Side-chain swaps in a minibinder against an HTH gntR-type domain-containing protein

Target sequence: MDRSGGKARHSGDLIAALSGRNLARNLHSDVLWEMGFAIVSGQYAENAILPPDTELLDRFRVSRTVLREALKTLAAKGLIEARARIGTRVLPRNRWNLFDADVLAWHFELGPEVSFLQSLAEVRIGIEIEGAALAAQRRTEAQAELLLAAVDRMEAARTPEEFARHDLEFHKVVADASGNPFMASISALVEMALTAAFTISSPVNEPEALSQTVAVHRNIAQAIVEKSSDGAREAMRVAIAEGFARAAGRMEKA

Starting binder sequence: MSVDEIIEEFRRELKELVSDGDDFDGYDDPEDGFEYLVRRLRRIYRRYLRIVNKYRFNGEIDEEEVKKLRKEFHKIYFEYKKILVERFRKEEEQ

Structure prediction before any mutation:
């Protein structure tokens, strides 16, 4: 952007209108990310007392209102709580809402440990296998076609990002076809987080891993097309286990 | 791939961003310029965290190297964030 005098100010007004009318929300996002990520990464230890509000205001150069809203959001995510005469305390990990999209994303930005991925896979198995079984019972013909097409696009993917996008599409269609809004809602959060992680460990550059991953997803799609609830359960379980084993294997070699 | 090379590249990118965006006169409200630069700083920081995760996954760096990189990135990020905050504070005094 050219920052010449008057024209730069008019261009800055238009840019400011697009992002500046959301300025408080944008500053809130900056505070939220920096503090949330610092908590998740351990820069602020569990049970530690955060710096006082005056220091935080100075650090972030935001209004008291913006800081208060960011702290309220962190509290709603289970990361902190205000204690009278003690200050704002970082809560122990078992209080953190791990299904919150920001909290989950911050864990993946940090680079999760194998145990975190295993715990997530256990939840996915408990939820997504039943989602697949319901999809087999409730899917429309259009949804069946979308599942098969998504598998074909996964097979044809040339970049980790392409693969991740088509994998996300596949799992969203399964969750939607389940007809259960709770499963669709929870599955979408988990799949978004794992899609980001699979971009790192994508099978796309490994022909045998790609072939295996495509095959397990095709088995899910086929079971749903055939309306086989038990087949869909088993195929989804296998797919989740395969994805975790590949990611865990990569991390252990590191 | 050298851990020190990654750290110095990160530092160079942040230094360049802060040097290039050291005036706020392209904005009617200097706070909008400050927010823009902070968002850019954050995007660079998050990008380098992803690079570290990629190298970890590929086996190019071990867990101790990952910890070192994260610690150094955090330190450098806040060093340059502090420079932007101090620059913005001086702008408000005018």
């Amino acid at each position: 952007m050219d920052r010449s005098g008057g024209k730069a100010r008019h261009s800055g007004d238009l840019i400011a209108a697009l992002s500046g009318r959301n300025l408080a929300r944008n500053l809130h996002s900056d505070v939220l990310w920096e503090m949330g990520f610092a908590i998740v990464s351990g820069q602020y230890a569990e049970n530690a007392i955060l710096p006082p509000d005056t220091e935080l205001l100075d650090r972030f150069r935001v209004s008291r209102t913006v800081l208060r809203e960011a702290l309220k959001t962190l509290a709603a995510k289970g990361l902190i709580e205000a204690r009278a005469r003690i200050g704002t305390r970082v809560l122990p990990r078992n209080r953190w809402n791990l299904f919150d999209a920001d909290v989950l994303a911050w864990h993946f930005e940090l680079g999760p440990e194998v145990s975190f991925l295993q715990s997530l896979a256990e939840v996915r198995i408990g939820i997504e296998i039943e989602g697949a079984a319901l999809a087999a019972q409730r899917r429309t013909e259009a949804q069946a076609e979308l599942l098969l097409a998504a598998v074909d696009r996964m097979e044809a993917a040339r970049t980790p990002e392409e693969f991740a996008r088509h994998d996300l599409e596949f799992h969203k269609v399964v969750a939607d076809a389940s007809g259960n809004p709770f499963m669709a809602s929870i599955s979408a959060l988990v799949e978004m987080a794992l899609t980001a992680a699979f971009t790192i460990s994508s099978p796309v550059n490994e022909p045998e891993a790609l072939s295996q991953t495509v095959a397990v997803h095709r088995n899910i799609a086929q079971a749903i097309v055939e309306k086989s609830s038990d087949g869909a359960r088993e195929a989804m379980r296998v797919a989740i286990a395969e994805g975790f084993a590949r990611a865990a294997g990569r991390m252990e070699k590191a | 791939m050298s851990v020190d090379e990654i750290i110095e590249e990160f530092r160079r990118e942040l230094k360049e961003l802060v040097s290039d965006g050291d005036d706020f006169d392209g904005y009617d409200d200097p706070e909008d310029g400050f927010e823009y630069l902070v968002r850019r700083l954050r995007r660079i920081y998050r990008r380098y965290l992803r690079i570290v995760n990629k190298y970890r996954f590929n086996g190019e760096i071990d867990e101790e190297e990952v910890k070192k990189l994260r610690k150094e990135f955090h330190k450098i990020y806040f060093e340059y964030k502090k420079i932007l905050v101090e620059r913005f504070r001086k702008e408000e005094e005018q």

Every structure described here, and every gain, loss or lack of change, was estimated by computation rather than measured.

Step 1. The swaps F34L/R39L/R56F left the ranking about the same. All lay in the binder's second helix, where they shrank an aromatic side chain and made two charged positions hydrophobic. Neither the starting binder nor the variant could be placed reliably on the target, so there were no contacts to compare. The starting sequence remained the working design.

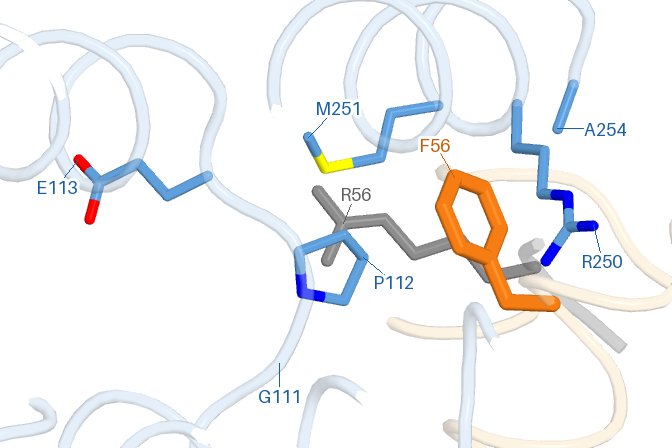
The R56F swap near target Gly111, Pro112, Glu113 and Met251, with the old side chain in gray, the new one in orange and target residues in blue. Each close-up shows one of several predicted models, with close polar atoms joined by dashes; a bond that most other predictions lack is treated as absent in the text.

Step 2. L49F ranked better and became the working design. The binder now had a credible pose, with its new Phe49, in the second helix, lying against the target's Phe37 and Leu110. A ring offers a broader, flatter surface than leucine, and it probably covered this hydrophobic patch well enough to anchor the helix.

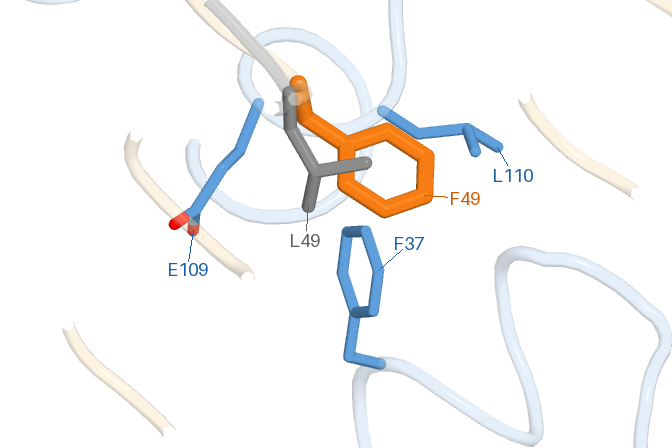
The L49F swap beside target Phe37, Glu109 and Leu110.

Step 3. With R46W/N53L/E92D, the binder was predicted to bind far more weakly, and the swaps were dropped. In the working design, binder Arg46 rested on target Trp33 and formed a salt bridge with Glu109. Binder Asn53 hydrogen-bonded to the target backbone at Phe108 and Glu109, and Glu92, in the binder's third helix, paired with target Arg61. The variant had no dependable pose. Tryptophan lacks the positive charge, leucine's side chain cannot hydrogen-bond, and aspartate has a shorter reach, so any of the swaps could have contributed.

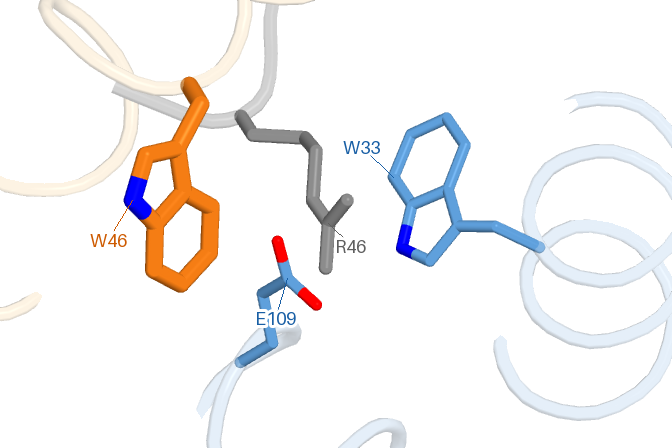
The R46W swap near target Trp33 and Glu109, with the variant laid onto the earlier design's pose.

Step 4. F49Q/R50S/D62E ranked far worse and was not kept. Again the binding mode became uncertain. Binder Phe49 had covered target Phe37 and Leu110, Arg50 had made no lasting contact, and Asp62, in a binder loop, had touched target Ala254. Putting a polar amide on the hydrophobic patch was the likeliest cause in view of step 2, although the accompanying swaps could not be excluded.

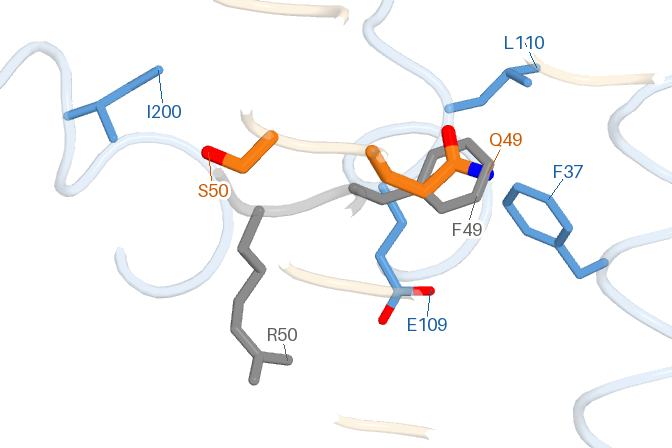
The F49Q and R50S swaps with target Phe37, Glu109, Leu110 and Ile200.

Step 5. F57L weakened predicted binding, so phenylalanine stayed. Near the end of the binder's second helix, Phe57 had reached target Ile200, Arg250 and Met251, whereas leucine reached only Met251. The pose shifted, separating binder Arg39 from target Asn26 and breaking the hydrogen bond from binder Asn53 to the backbone of target Glu109, while binder Arg89 met target Arg61. In this design, the ring may have helped hold the helix in position.

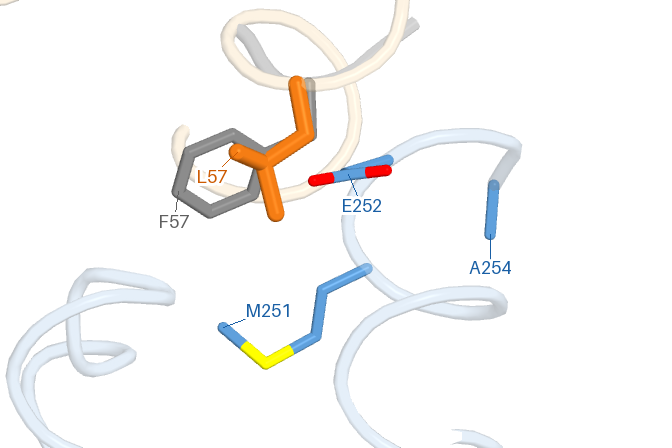
The F57L swap near target Met251, Glu252 and Ala254, with the old binder laid onto the new pose.

Step 6. V38K/F78D ranked better, and both swaps were carried forward. Binder Val38 had no persistent partner, but the longer Lys38 hydrogen-bonded to the backbone of target Phe60. In the binder's third helix, Phe78 had only grazed target Glu34 and Gln43, and Asp78 made no regular contact. Elsewhere, binder Glu35 and Arg39 lost some packing around target Leu23 to Leu27, and Glu35 came close to the like-charged target Asp30. The new hydrogen bond or the removal of a little-used hydrophobic ring might have outweighed these costs.

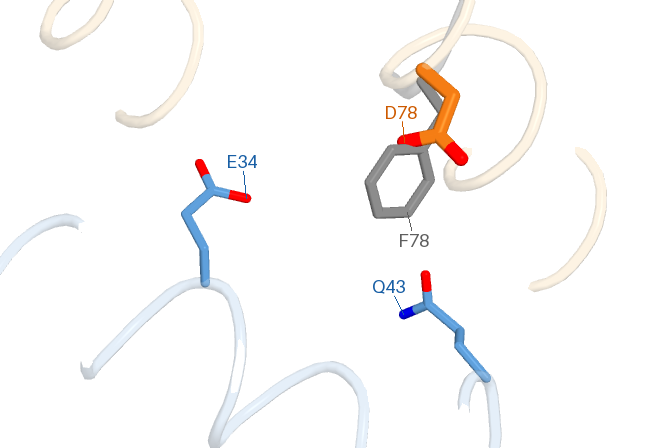
The F78D swap near target Glu34 and Gln43.

Step 7. Y45R made no appreciable difference to the ranking and was set aside. Binder Tyr45, in the second helix, had lain against target Trp33 and Phe37. Arginine kept the Phe37 contact and exchanged Trp33 for a salt bridge with target Glu34. As the pose moved, binder Arg50 and Asn53 gained hydrogen bonds to the target backbone between Phe108 and Gly111, while binder Lys38 lost its bond and Phe34 left target Arg61. Gains and losses apparently balanced.

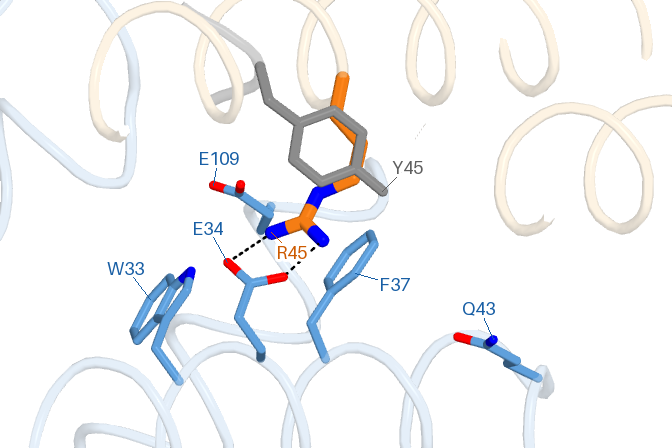
The Y45R swap among target Trp33, Glu34 and Phe37.

Step 8. The R42Y/D62V variant ranked far worse, leaving the working design unchanged. Binder Arg42 had stretched across target Asp30, Trp33 and Glu34, forming a salt bridge with Asp30. Tyrosine still touched Trp33 and Glu34 and hydrogen-bonded to the Trp33 backbone, but it gave up Asp30. Binder Val62 lost a marginal contact with target Ala254. The pose shifted and binder Tyr45 left target Trp33, though binder Arg50 and Asp78 found new partners. Removing a positive charge from this acidic stretch probably mattered most, but it was not tested alone.

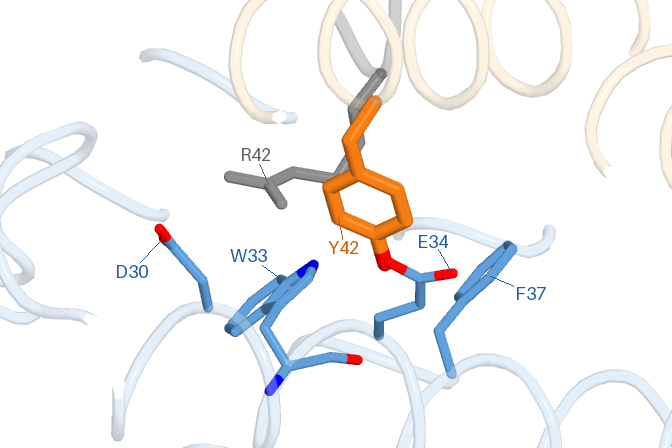
The R42Y swap facing target Asp30, Trp33, Glu34 and Phe37.

Step 9. F49Y was predicted to bind more weakly and was discarded. The tyrosine ring met the same target residues, Phe37 and Leu110, but the pose changed and binder Tyr45 lost its hold on Phe37. The added hydroxyl may have been hard to accommodate in a nonpolar site, suggesting that an aromatic ring alone was not sufficient here.

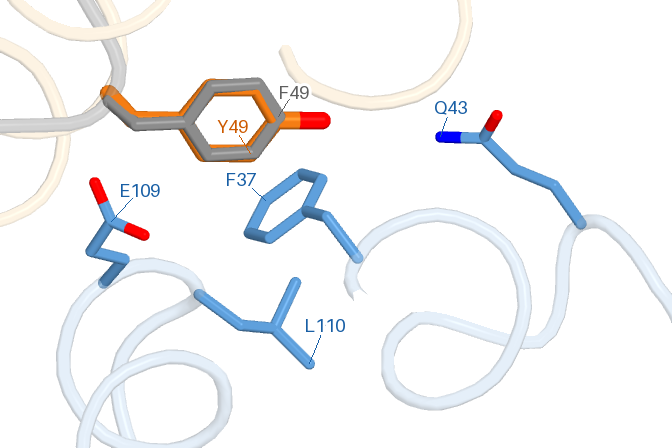
The F49Y swap beside target Phe37, Glu109 and Leu110.

Step 10. E31D ranked better and entered the working design. This swap shortened an acidic side chain early in the binder's second helix. Neither version touched the target consistently, so the contacts did not explain the gain.

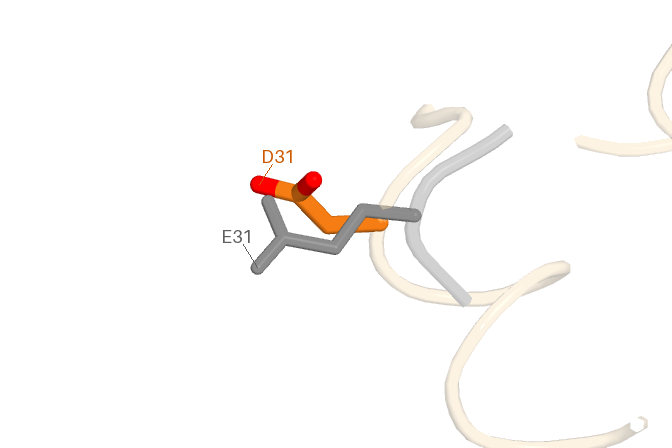
The E31D swap, with no target residue close enough to be drawn.

Step 11. E35R/N53W/V85T was predicted to bind more tightly, and the whole set was adopted. Binder Arg35 still lay on target Leu27 but removed the like-charge pairing with Asp30. Binder Asn53 had bonded to the backbone of target Glu109; tryptophan instead settled against target Gly111, Pro112 and Met251 and hydrogen-bonded to the backbone of Ala197. Binder Val85 had brushed target Arg59, and threonine made no sustained contact. In the shifted pose, binder Asp31 gained a salt bridge with target Arg61, and the hydrogen bonds of binder Lys38 and Arg56 moved to the backbones of target Arg59 and Met251, respectively. Relief of repulsion and burial of the large indole were both plausible contributors, and their shares could not be separated.

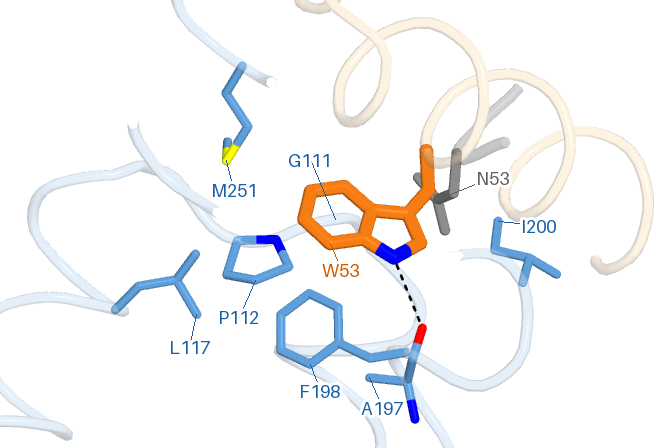
The N53W swap among target Gly111, Pro112, Ala197, Phe198 and Met251.

Step 12. D31E/F49L/R70Q ranked worse and was rejected. Binder Glu31 preserved the salt bridge with target Arg61, but Leu49 touched only target Phe37. In the binder's third helix, Arg70 had lain on target Leu110 and bonded to the backbone of Leu110 and Gly111; glutamine retained only the bond to Leu110. Binder Lys38 also lost its backbone bond, and Arg42 left target Glu34. Poorer coverage of Leu110 offered one explanation, although this set also reversed the favorable swaps of steps 2 and 10.

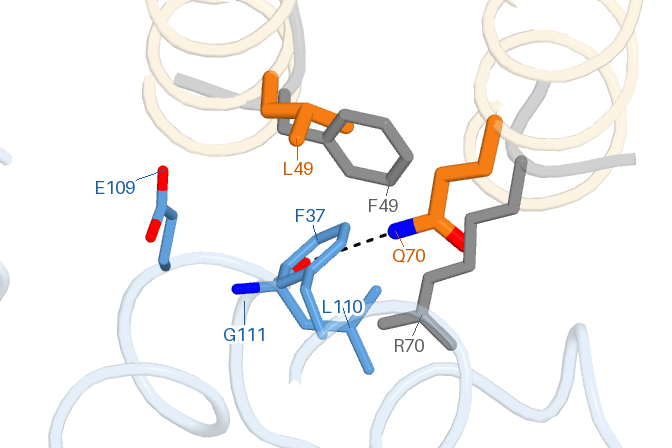
The F49L and R70Q swaps around target Phe37, Leu110 and Gly111.

Step 13. Predicted binding was far weaker with R39Y/R42E/F57L, and none of these swaps was retained. Binder Arg39 had formed a salt bridge with target Asp30, and Arg42 with both Asp30 and Glu34. Tyr39 found no stable partner, while Glu42 merely skimmed target Trp33 and Glu34. Binder Leu57 kept target Ser201 and Met251 but lost Phe198, Ala247 and Arg250. The pose moved, costing binder Tyr45, Trp53 and Asn58 contacts too. Replacing positive charges with a neutral ring and an acid, opposite an acidic surface, was a likely source of the damage.

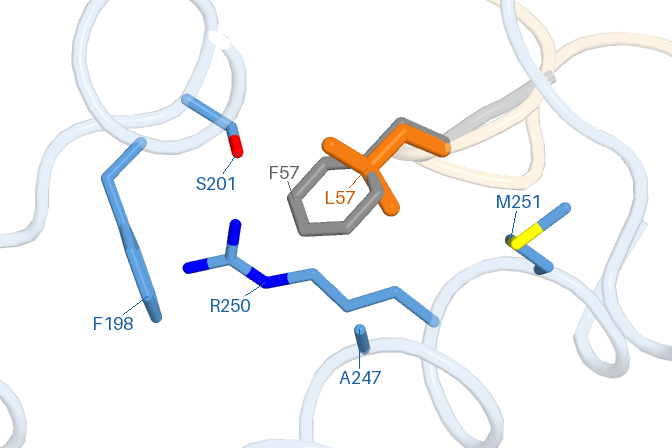
The F57L swap with target Phe198, Ser201, Ala247, Arg250 and Met251.

Step 14. F57L on its own ranked about level with the working design, which kept its phenylalanine. Leucine held on to target Phe198, Ser201 and Met251, while losing Ala247, Arg250 and a backbone-to-backbone hydrogen bond with Met251. This result pointed to the arginine swaps as the main problem in step 13. It also differed from step 5, perhaps because binder Trp53 now helped secure this end of the helix. The cost of a swap could evidently depend on the rest of the design.

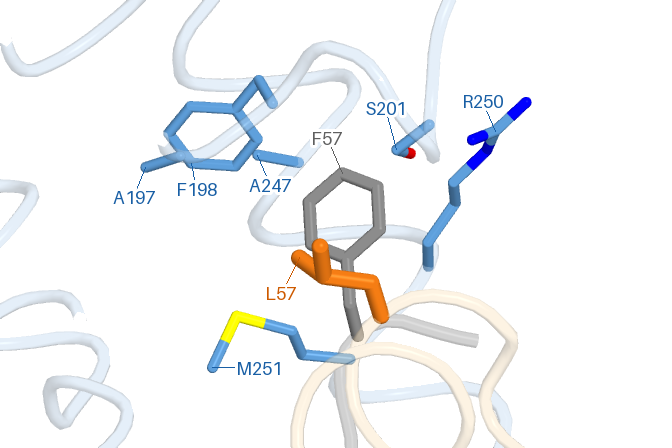
The F57L swap near target Ala197, Phe198, Ser201, Arg250 and Met251.

Step 15. R46A ranked far worse, and arginine was retained. Alanine lost the packing on target Trp33 and the salt bridge with Glu109, which it now scarcely reached. Binder Arg42 and Trp53 also lost contacts, and binder Lys81 approached the like-charged target Arg59. This single swap showed how much the prediction depended on Arg46, presumably because its long side chain could lie along an aromatic ring while pairing with an acid. Tryptophan, tried in step 3, offered bulk without that charge.

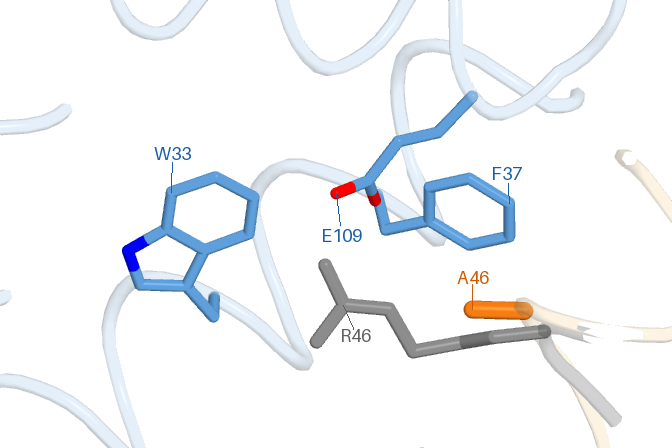
The R46A swap beside target Trp33, Phe37 and Glu109.

The best design was the one reached in step 11, carrying E31D/E35R/V38K/L49F/N53W/F78D/V85T. It ranked far better than the start and had a confidently predicted interface.

Final binder sequence: MSVDEIIEEFRRELKELVSDGDDFDGYDDPDDGFRYLKRRLRRIYRRYFRIVWKYRFNGEIDEEEVKKLRKEFHKIYDEYKKILTERFRKEEEQ

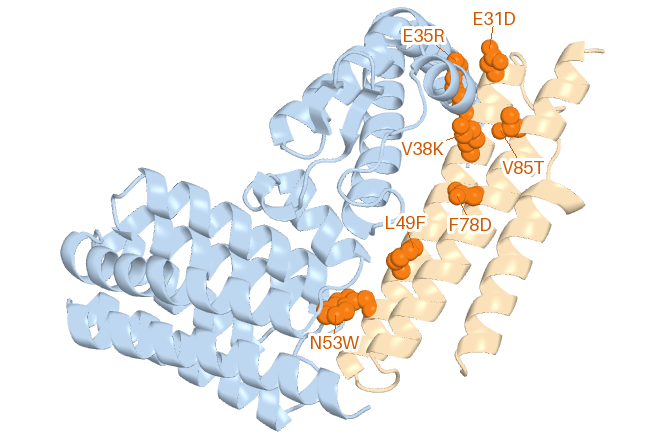
The whole final complex, with the target in pale blue, the binder in pale orange and side chains that differ from the start as orange spheres.

For this target, the predictions favored a binder whose second helix carried most of the interface. The clearest preferences were for binder Phe49 on target Phe37 and Leu110, and for binder Arg46 between target Trp33 and Glu109. Evidence from combined swaps also favored arginines at binder positions 35, 39 and 42 near the target's acidic Asp30 and Glu34, Lys38 reaching the target backbone, and Trp53 beside target Pro112 and Met251. Binder position 31 did better with aspartate than glutamate, for unclear reasons. Position 45 accepted tyrosine or arginine, and position 57 accepted phenylalanine or, in the best design, leucine.

The binder's third helix added modelled support, with Arg70 on target Leu110, Tyr77 and Lys81 at target Glu34, and Glu92 at target Arg61, though none was tested singly. The predictions argued against a smaller or more polar side chain at binder position 49, against removing the arginines at 42 and 46, and against placing acids opposite the target's Asp30 and Glu34.